Target, UPF0342 protein BT9727_0768 from Bacillus thuringiensis subsp. konkukian: MTKNIHDVAYELQKAIAENDDFKTLKESYAAVQADAASKNLFDEFRTMQLSLQQKMMQGQEITEEDNQQAQEVVVRIQQDAKITKLMETEQRLNVVIGDVNKIIMKPLEELYSAQQQA

Starting antibody Fv: VH: EVQLVQSGAEVKKPGESLKISCKGSGYTYVLYTLGWVRQMPGKGLEWMGDIVLNFGLATYSEKFKVQVTISADKSISTAYLQWSSLKASDTAMYYCARIFDLGFGSTLYFIDYWGQGTLVTVSS VL: DIVMTQTPLSLSVTPGQPASISCRSSQSLVDSDGNSDLHWYLQKPGQSPQLLIYKASNRFSGVPDRFSGSGSGTDFTLKISRVEAEDVGVYYCSQSLYHPFTFGQGTKVEIK

Computed backbone of the complex, before any changes:
């Protein structure tokens, strides 16, 4: 009996939701939101980040002033234990998601590799 | 002006250890993230991994995860690539790469500057 | 890992003529903002790589406007409107949607 690919995909979604790094990410995010100082700093960081993203996507340069302002925010981020834990956990989860994606895409990766060898 | 200066070329024998360095200077974006890219003789580019110097967080390509160690000394803006026991197959050019990194939640991630490369030759 | 496939692998161009390089990814490179996490690099002979195009179509600072990128999702193109002698080298596409960073196999551009 062939498994339904969508049913298996939903099982994967559930496994991701139950992943320890995902649970830690949710907890870390909530901890940041619950502390006024951490929340305000995180919001400042997000606002700065989105502004710089917009500049780059519009072909504008990141100026020395932009960099200096960003570094001042980052120094404060590095001293905030709640935000630091959140960032570390996101990085670990990105690795997990990347590994899952590699497994899912393996059949296509092998097909393309065989074509290059011909 | 952004510069990535790598340590000089190395000639080693199989079994020897090696640690090469990349020192960055100039303005950084939000996070100071450096990566390592291998180019074997006559071949293309291979991503080995990176490190976020701000937090000391390293991420590896699975291919290189057990072969090398990526580390950093934030106080001197320097990343390192290290082998505990070199093999002849480690003979390659190793590039340091600065990654444009706006940090948590950003969708912008690409190499904007490259070091001059460190040629590592491992032969009996 | 996301497989990046470039065509052609080698291209010989008469000076002043256009060149076109294709890059195909094994999966969509569209990120949460709706942009494609595809970048183009040039490695000139004997040199380190350098960034040309980021996020499919944005020219990096100092890159001549004869270079342009296009495409979305899985199919991308780098165009050089008029190839000059200094444009020789190996062109790589690269994705940054999922770690690890992966590169295409390269396209060598030569002058006839």
């Amino acid at each position: 009996m062939t498994k339904n690919i969508h049913d298996v995909a939903y099982e994967l979604q559930k496994a991701i939701a139950e992943n320890d790094d995902f649970k830690t990410l949710k907890e870390s995010y909530a901890a940041v939101q619950a502390d006024a100082a951490s929340k305000n700093l995180f919001d400042e960081f997000r606002t700065m980040q989105l502004s710089l993203q917009q500049k780059m996507m519009q072909g504008q340069e990141i100026t020395e002033e932009d960099n200096q302002q960003a570094q001042e925010v980052v120094v404060r981020i590095q001293q905030d234990a709640k935000i630091t834990k959140l960032m570390e956990t996101e990085q670990r989860l990105n690795v997990v998601i990347g590994d899952v994606n590699k497994i899912i895409m393996k059949p296509l990766e092998e097909l393309y590799s065989a074509q290059q060898q011909a | 002006e952004v510069q990535l200066v790598q340590s000089g070329a190395e000639v080693k024998k199989p079994g020897e250890s090696l640690k090469i360095s990349c020192k960055g200077s100039g303005y950084t974006y939000v996070l100071y993230t450096l990566g390592w890219v291998r180019q074997m003789p006559g071949k293309g580019l291979e991503w080995m991994g990176d490190i976020v110097l701000n937090f000391g967080l390293a991420t590896y390509s699975e291919k290189f995860k057990v072969q090398v160690t990526i580390s950093a000394d934030k106080s001197i803006s320097t990343a390192y690539l290290q082998w505990s026991s070199l093999k002849a197959s480690d003979t390659a050019m190793y590039y340091c790469a600065r990654i444009f990194d706006l940090g948590f939640g950003s969708t912008l991630y690409f190499i904007d500057y490259w070091g001059q490369g460190t040629l590592v030759t491992v032969s009996s | 890992d996301i497989v990046m496939t470039q065509t052609p692998l080698s291209l010989s161009v008469t000076p002043g003529q256009p060149a076109s390089i294709s890059c195909r990814s094994s999966q969509s490179l569209v990120d949460s903002d709706g942009n494609s996490d595809l970048h183009w690099y040039l490695q000139k002979p004997g040199q380190s790589p350098q960034l040309l195009i980021y996020k499919a179509s944005n020219r990096f600072s100092g890159v001549p406007d004869r270079f342009s990128g296009s495409g979305s999702g899985t199919d991308f193109t780098l165009k050089i409107s008029r190839v000059e002698a200094e444009d020789v080298g190996v062109y790589y596409c690269s994705q940054s949607l999922y770690h690890p960073f992966t590169f295409g196999q390269g396209t060598k551009v030569e002058i006839k």

The site was largely helical. CDR-H3 lay along the target's Gln49, Gln53 and Met56 and set VH Phe104 among Phe42, Phe45, Leu86 and Met87. CDR-H1 and CDR-H2 reached from Asn67 toward Gln91, while VL met Met56, Met57, Asn101, Met105 and Tyr112.

Binder residues are labelled VH or VL and numbered sequentially along each chain; unlabelled residues are the target's. All structures and binding effects were computed, not measured.

The first trial put leucine in place of VH Gly103, glutamine in place of VH Leu108 and tryptophan in place of VL Tyr54. The glycine's backbone had hydrogen-bonded to Gln49, and the other two had contacted Met56. In this variant, the predicted interaction was greatly weakened. No reliable pose emerged, so contacts could not explain the loss.

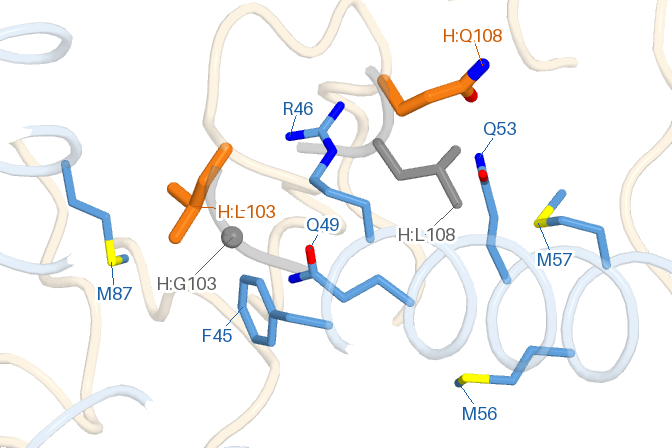
VH Leu103 and VH Gln108 near Gln49, Gln53 and Met56, with old side chains gray, new ones orange and target residues blue. These views use one predicted model apiece and draw its polar contacts as dashes; the text counts only contacts that most of the models share.

Trial 2 placed serines at VH Tyr29 and VH Val30, and leucine at VL Tyr54. The originals had touched Ile62 and Gln71; Phe45, Met48 and Val74; and Met56, respectively. I'd call the set a predicted loser for binding. VH Ser30 bonded to Gln78, but all three positions lost hydrophobic packing, which probably outweighed that bond.

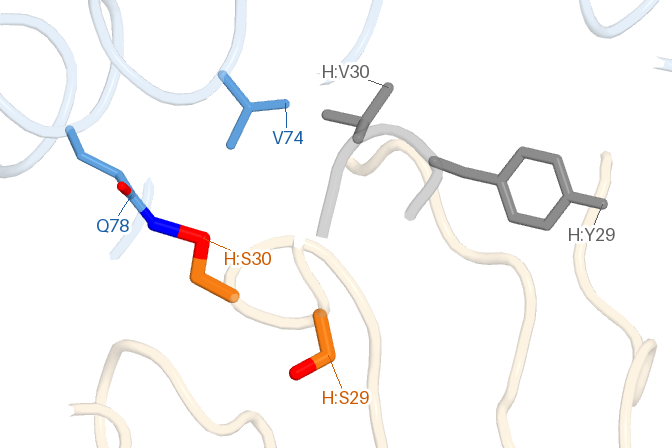
VH Ser29 and VH Ser30 near Val74 and Gln78, with the old binder overlaid on the new pose.

Trial 3 put glutamate in place of VH Tyr29 and isoleucines in place of VH Leu31, which had grazed Val74, and VL Lys55, which had rested on Met57. By the model's reckoning, the variant bound about as well as the parent sequence, still the starting design. VH Ile31 reached Met87 and Gln91, perhaps offsetting the tyrosine's lost contacts.

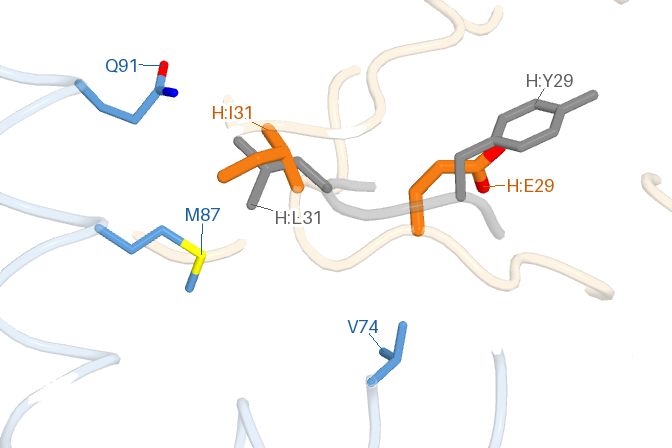
VH Glu29 and VH Ile31 with Val74, Met87 and Gln91, the old binder overlaid.

Trial 4 introduced phenylalanine for VH Leu108, glycine for VL Asn35 and phenylalanine for VL Asn58, all bordering Met56 or Met57. Together they had a neutral influence on predicted binding. Both rings met Met57 while the glycine lost it, plausibly an even exchange.

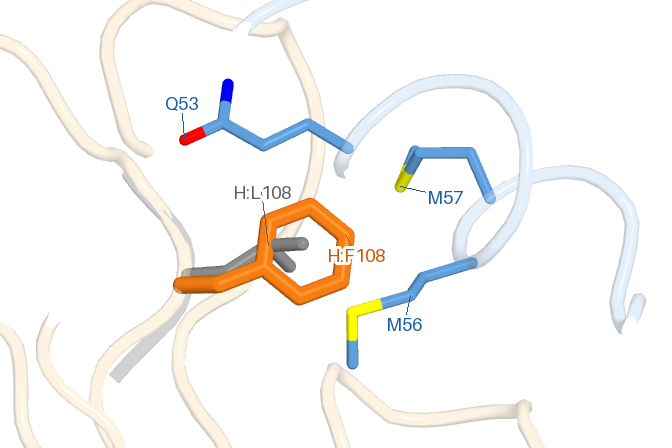
VH Phe108 beside Gln53, Met56 and Met57.

Trial 5 tested only phenylalanine in place of VH Val30, which had lain against Phe45, Met48 and Val74. The modelled interaction was preserved. The ring added Gln49, Ala70 and Val73, but its neighbours lost a Gln71 hydrogen bond and the Ile62 contact, possibly cancelling the benefit.

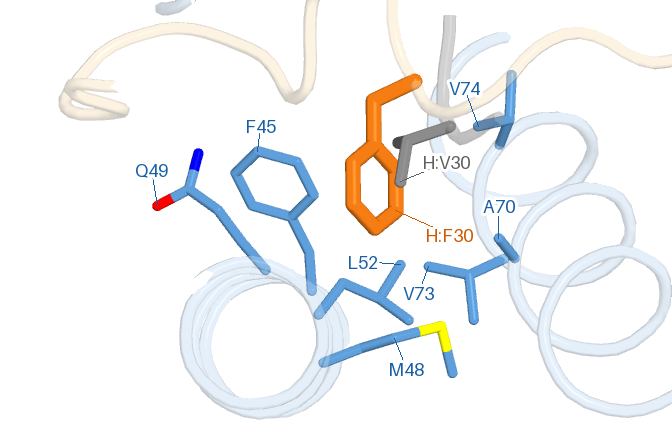
VH Phe30 among Phe45, Met48, Val73 and Val74.

Trial 6 combined phenylalanine for VH Tyr29, aspartate for VL Asn35 and glycine for VH Ser106, which had touched Gln49 and bonded to Gln53. I'd expect this combination to be a loser for binding. The aspartate kept Met57, but the phenylalanine found no steady partner and the glycine gave up the Gln53 bond. Either loss could have mattered.

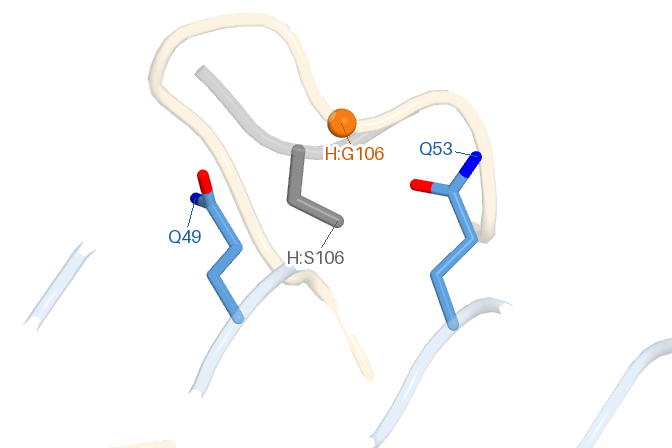
VH Gly106 near Gln49 and Gln53.

Trial 7 put tyrosine in place of VH Asn54, asparagine in place of VH Leu102 and glutamate in place of VL Gln27. These had hydrogen-bonded to Gln78, Gln49 and Asn101, respectively. The model rated the variant a far weaker binder than the parent sequence. The pose shifted, and VH Asn102 bonded to Gln53 but lost Leu52 and the backbone bond to Gln49. Disturbing CDR-H3 was a plausible cause, though the Asn101 bond also disappeared.

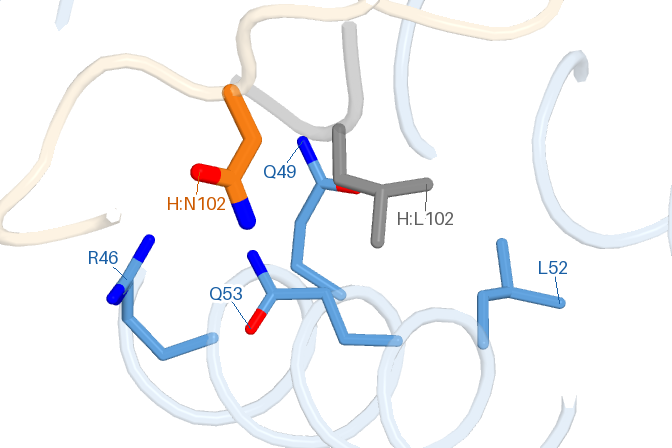
VH Asn102 with Gln49, Leu52 and Gln53.

Trial 8 brought glutamate for VH Asp112, threonine for VL Ser96 and glutamine for VL Tyr98. Only the tyrosine had a steady partner, Asn101. These substitutions had a neutral influence on computed binding. Glutamine replaced packing with a hydrogen bond to the same residue, apparently a fair trade, and the others stayed out of contact.

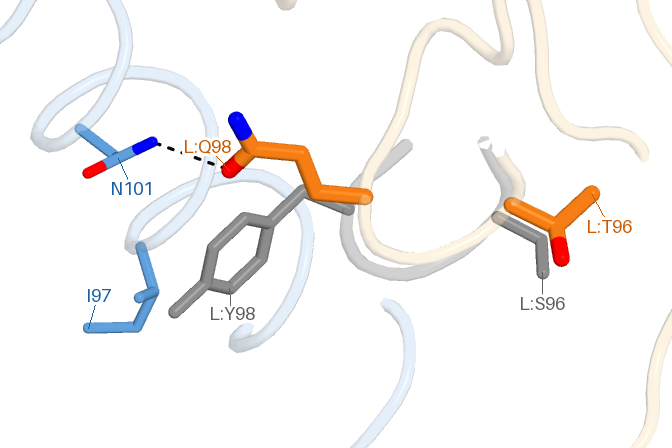
VL Gln98 and VL Thr96 near Ile97 and Asn101.

Trial 9 changed CDR-H3, with methionine for VH Phe100, leucine for VH Gly105 and histidine for VH Thr107. The phenylalanine had covered Met56 and Ile62, the glycine had brushed Gln49 and Glu90, and the threonine's backbone had bonded to Gln53. The predicted interaction was weakened. The leucine reached Arg46, seemingly too little to repay the loss of Ile62 and the Gln53 bond.

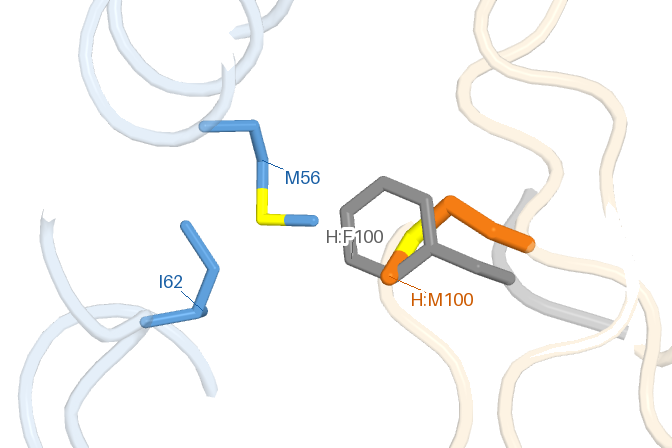
VH Met100 with Met56 and Ile62.

Trial 10 put phenylalanine in place of VH Val30, tyrosine in place of VH Leu31 and arginine in place of VH Asn54. The first two had lain by Val74, and the asparagine had bonded to Gln78. I'd call this a predicted winner, and it became the parent sequence. VH Tyr31 lay against Met87 and Gln91 and bonded to Glu90, VH Phe30 met Phe45, Ile77 and Met87, and the arginine made only glancing contact. A ring with a hydroxyl suits that mixed surface, making tyrosine a likely contributor, though it was never tested alone.

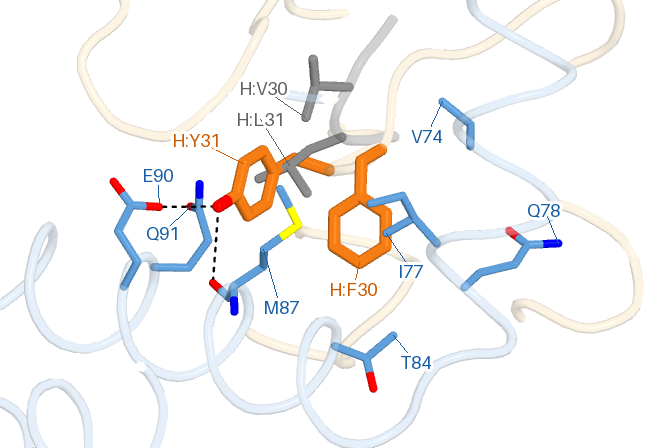
VH Phe30 and VH Tyr31 with Ile77, Met87, Glu90 and Gln91, the old binder overlaid.

Trial 11 tested tyrosine in place of VL His99, which had no steady partner. By the model's reckoning, the variant was as good a binder as the parent sequence. Tyrosine found no partner either, probably explaining the tie, and was not kept.

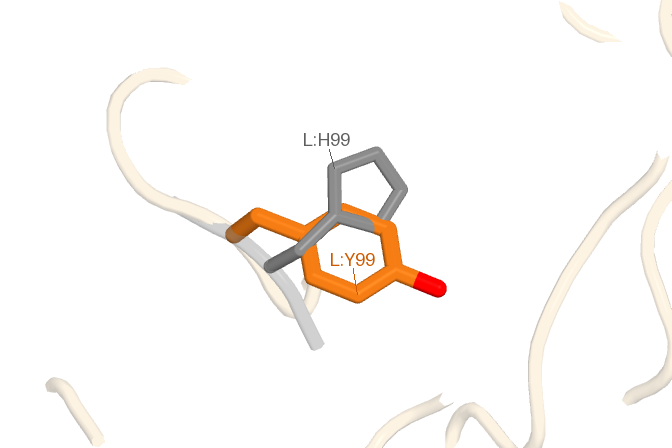
VL Tyr99, with no target residue close enough to draw.

Trial 12 introduced proline for VH Tyr29, valine for VH Phe30 and aspartate for VL His99. The tyrosine had been contacting Leu52, Asn67 and Ala70, and the phenylalanine Phe45, Ile77 and Met87. The substitutions favored predicted binding and were carried forward. Valine retained Phe45 and Met87, aspartate formed a salt bridge with Lys102, and VH Thr28 regained a Gln71 bond. Proline only skimmed Val74, so any help from it may have come through loop shape.

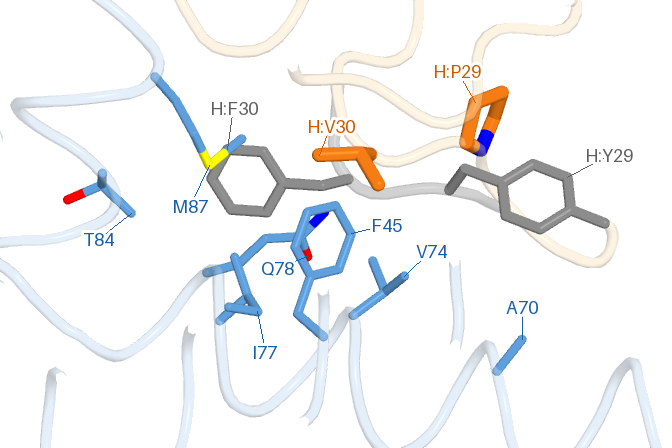
VH Pro29 and VH Val30 near Phe45, Val74 and Met87.

Trial 13 put glutamine in place of VH Arg54, which had leaned on Gln78. In this variant, the modelled interaction was strengthened, and it became the parent sequence. Glutamine itself hardly met the target, but VH Tyr31 gained a bond to the backbone of Met87. A smaller, uncharged neighbour may have let the tyrosine settle.

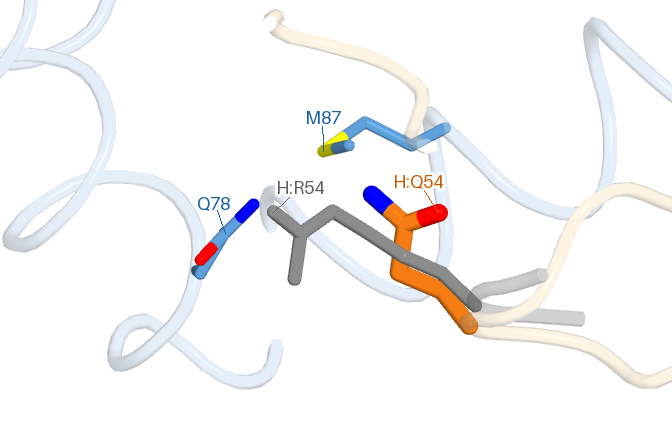
VH Gln54 near Gln78 and Met87.

Trial 14 tested tyrosine in place of VL Asp99, by then only brushing Lys102. I'd call it neutral for predicted binding, and aspartate stayed. Tyrosine brushed the same lysine, suggesting that a negative charge here was dispensable.

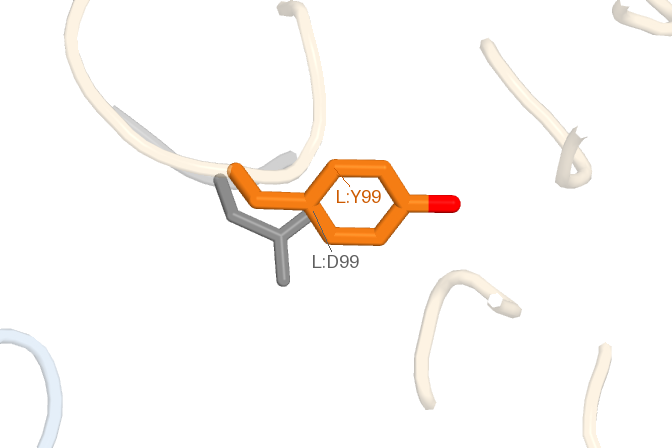
Tyrosine in place of VL Asp99, with no target residue near enough to show.

Trial 15 combined arginine for VH Gln54, isoleucine for VL Asn58 and glutamate for VL Leu97. None of the originals had firm target contacts. The model judged the variant a weaker binder than the parent sequence. Arginine returned to Gln78 and isoleucine met Met57, but VH Tyr31 lost its Met87 backbone bond. That mirrored trial 13 and pointed to arginine, without clearing the other substitutions.

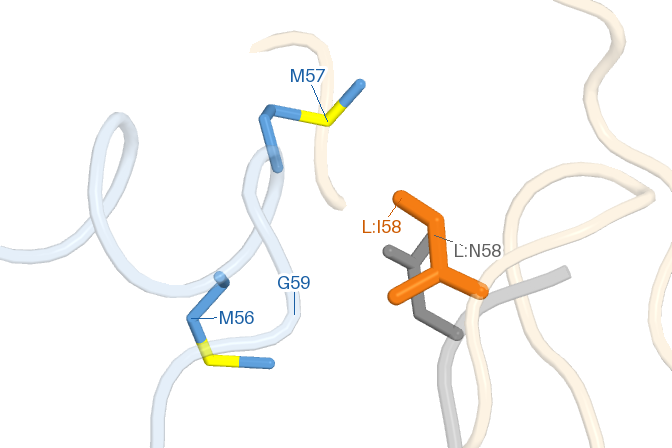
VL Ile58 beside Met56, Met57 and Gly59.

Trial 16 put serine in place of VH Leu102, which had held Gln49 through packing and a backbone bond. This CDR-H3 substitution disfavored predicted binding. Both contacts faded, and VH Phe104 lost Phe45 and its bond to Arg46. The leucine's bulk probably helped seat the whole loop tip.

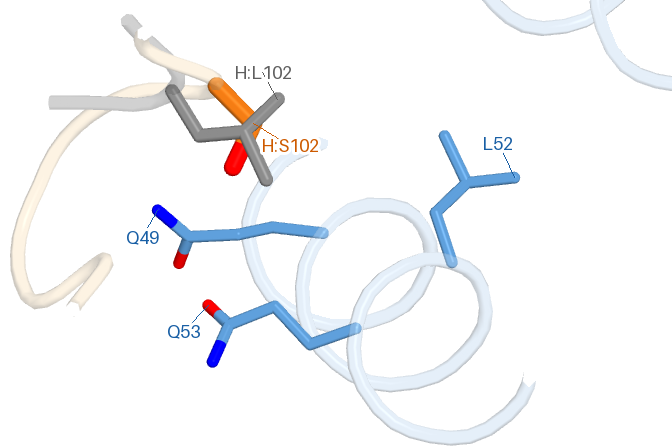
VH Ser102 near Gln49, Leu52 and Gln53.

Trial 17 brought phenylalanine for VH Val30, glutamine for VH Asp112 and aspartate for VL Pro100. The valine had touched Phe45, the proline had grazed Lys102, and VH Asp112 had no steady partner. The computed interaction was weakened. The ring made broad hydrophobic contact and VL Asp100 paired with Lys102, but the pose shifted. Hydrogen bonds from VH Thr28 to Gln71 and from VH Tyr31 to Met87 were lost, which likely cost more than the additions gave.

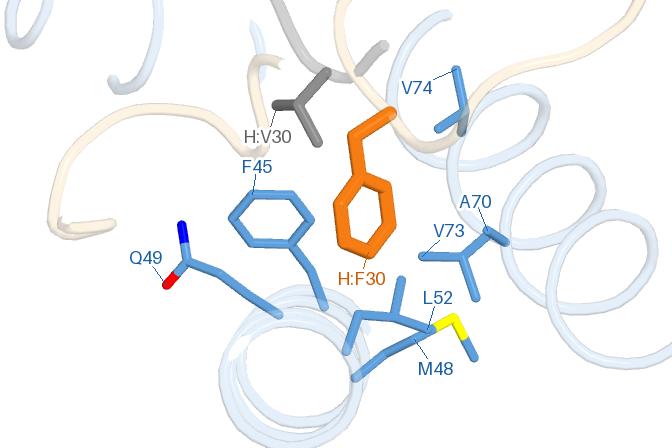
VH Phe30 among Phe45, Met48, Leu52 and Val74.

The best design came from trial 13 and was predicted to bind far better than the start, with a confidently modelled interface. It carried VH Pro29, VH Tyr31, VH Gln54 and VL Asp99.

Final sequence: VH: EVQLVQSGAEVKKPGESLKISCKGSGYTPVYYTLGWVRQMPGKGLEWMGDIVLQFGLATYSEKFKVQVTISADKSISTAYLQWSSLKASDTAMYYCARIFDLGFGSTLYFIDYWGQGTLVTVSS VL: DIVMTQTPLSLSVTPGQPASISCRSSQSLVDSDGNSDLHWYLQKPGQSPQLLIYKASNRFSGVPDRFSGSGSGTDFTLKISRVEAEDVGVYYCSQSLYDPFTFGQGTKVEIK

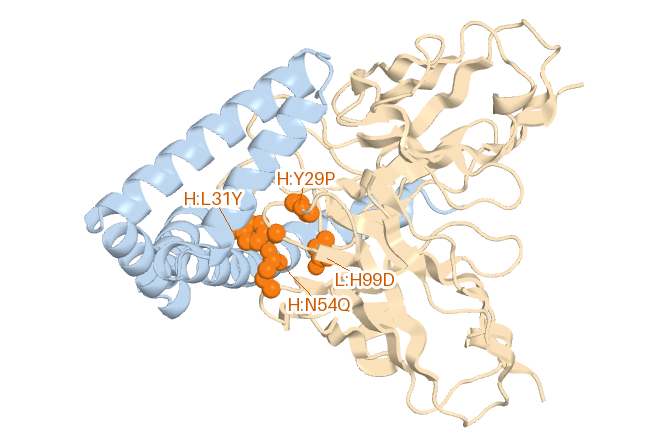
The final complex, with the target pale blue, the binder pale orange and side chains that differ from the start as orange spheres.

The predictions favored keeping the CDR-H3 core: aromatic VH Phe104 in the hydrophobic patch around Phe45, bulky nonpolar VH Leu102 and flexible VH Gly103 offering backbone bonds to Gln49, and polar VH Ser106 at Gln53. Around Met56, they supported hydrophobic cover from VH Phe100, VH Leu108 and VL Tyr54, although this evidence came from contacts and grouped substitutions. They also favored VH Tyr31 against Met87, Glu90 and Gln91, glutamine over arginine at VH 54, and VH Thr28 bonded to Gln71. Valine sufficed at VH 30, and VL 99 was tolerant. The changes to avoid, by these predictions, were small polar residues at VH 102 and added bulk or salt bridges that came with a shifted pose and broken hydrogen bonds.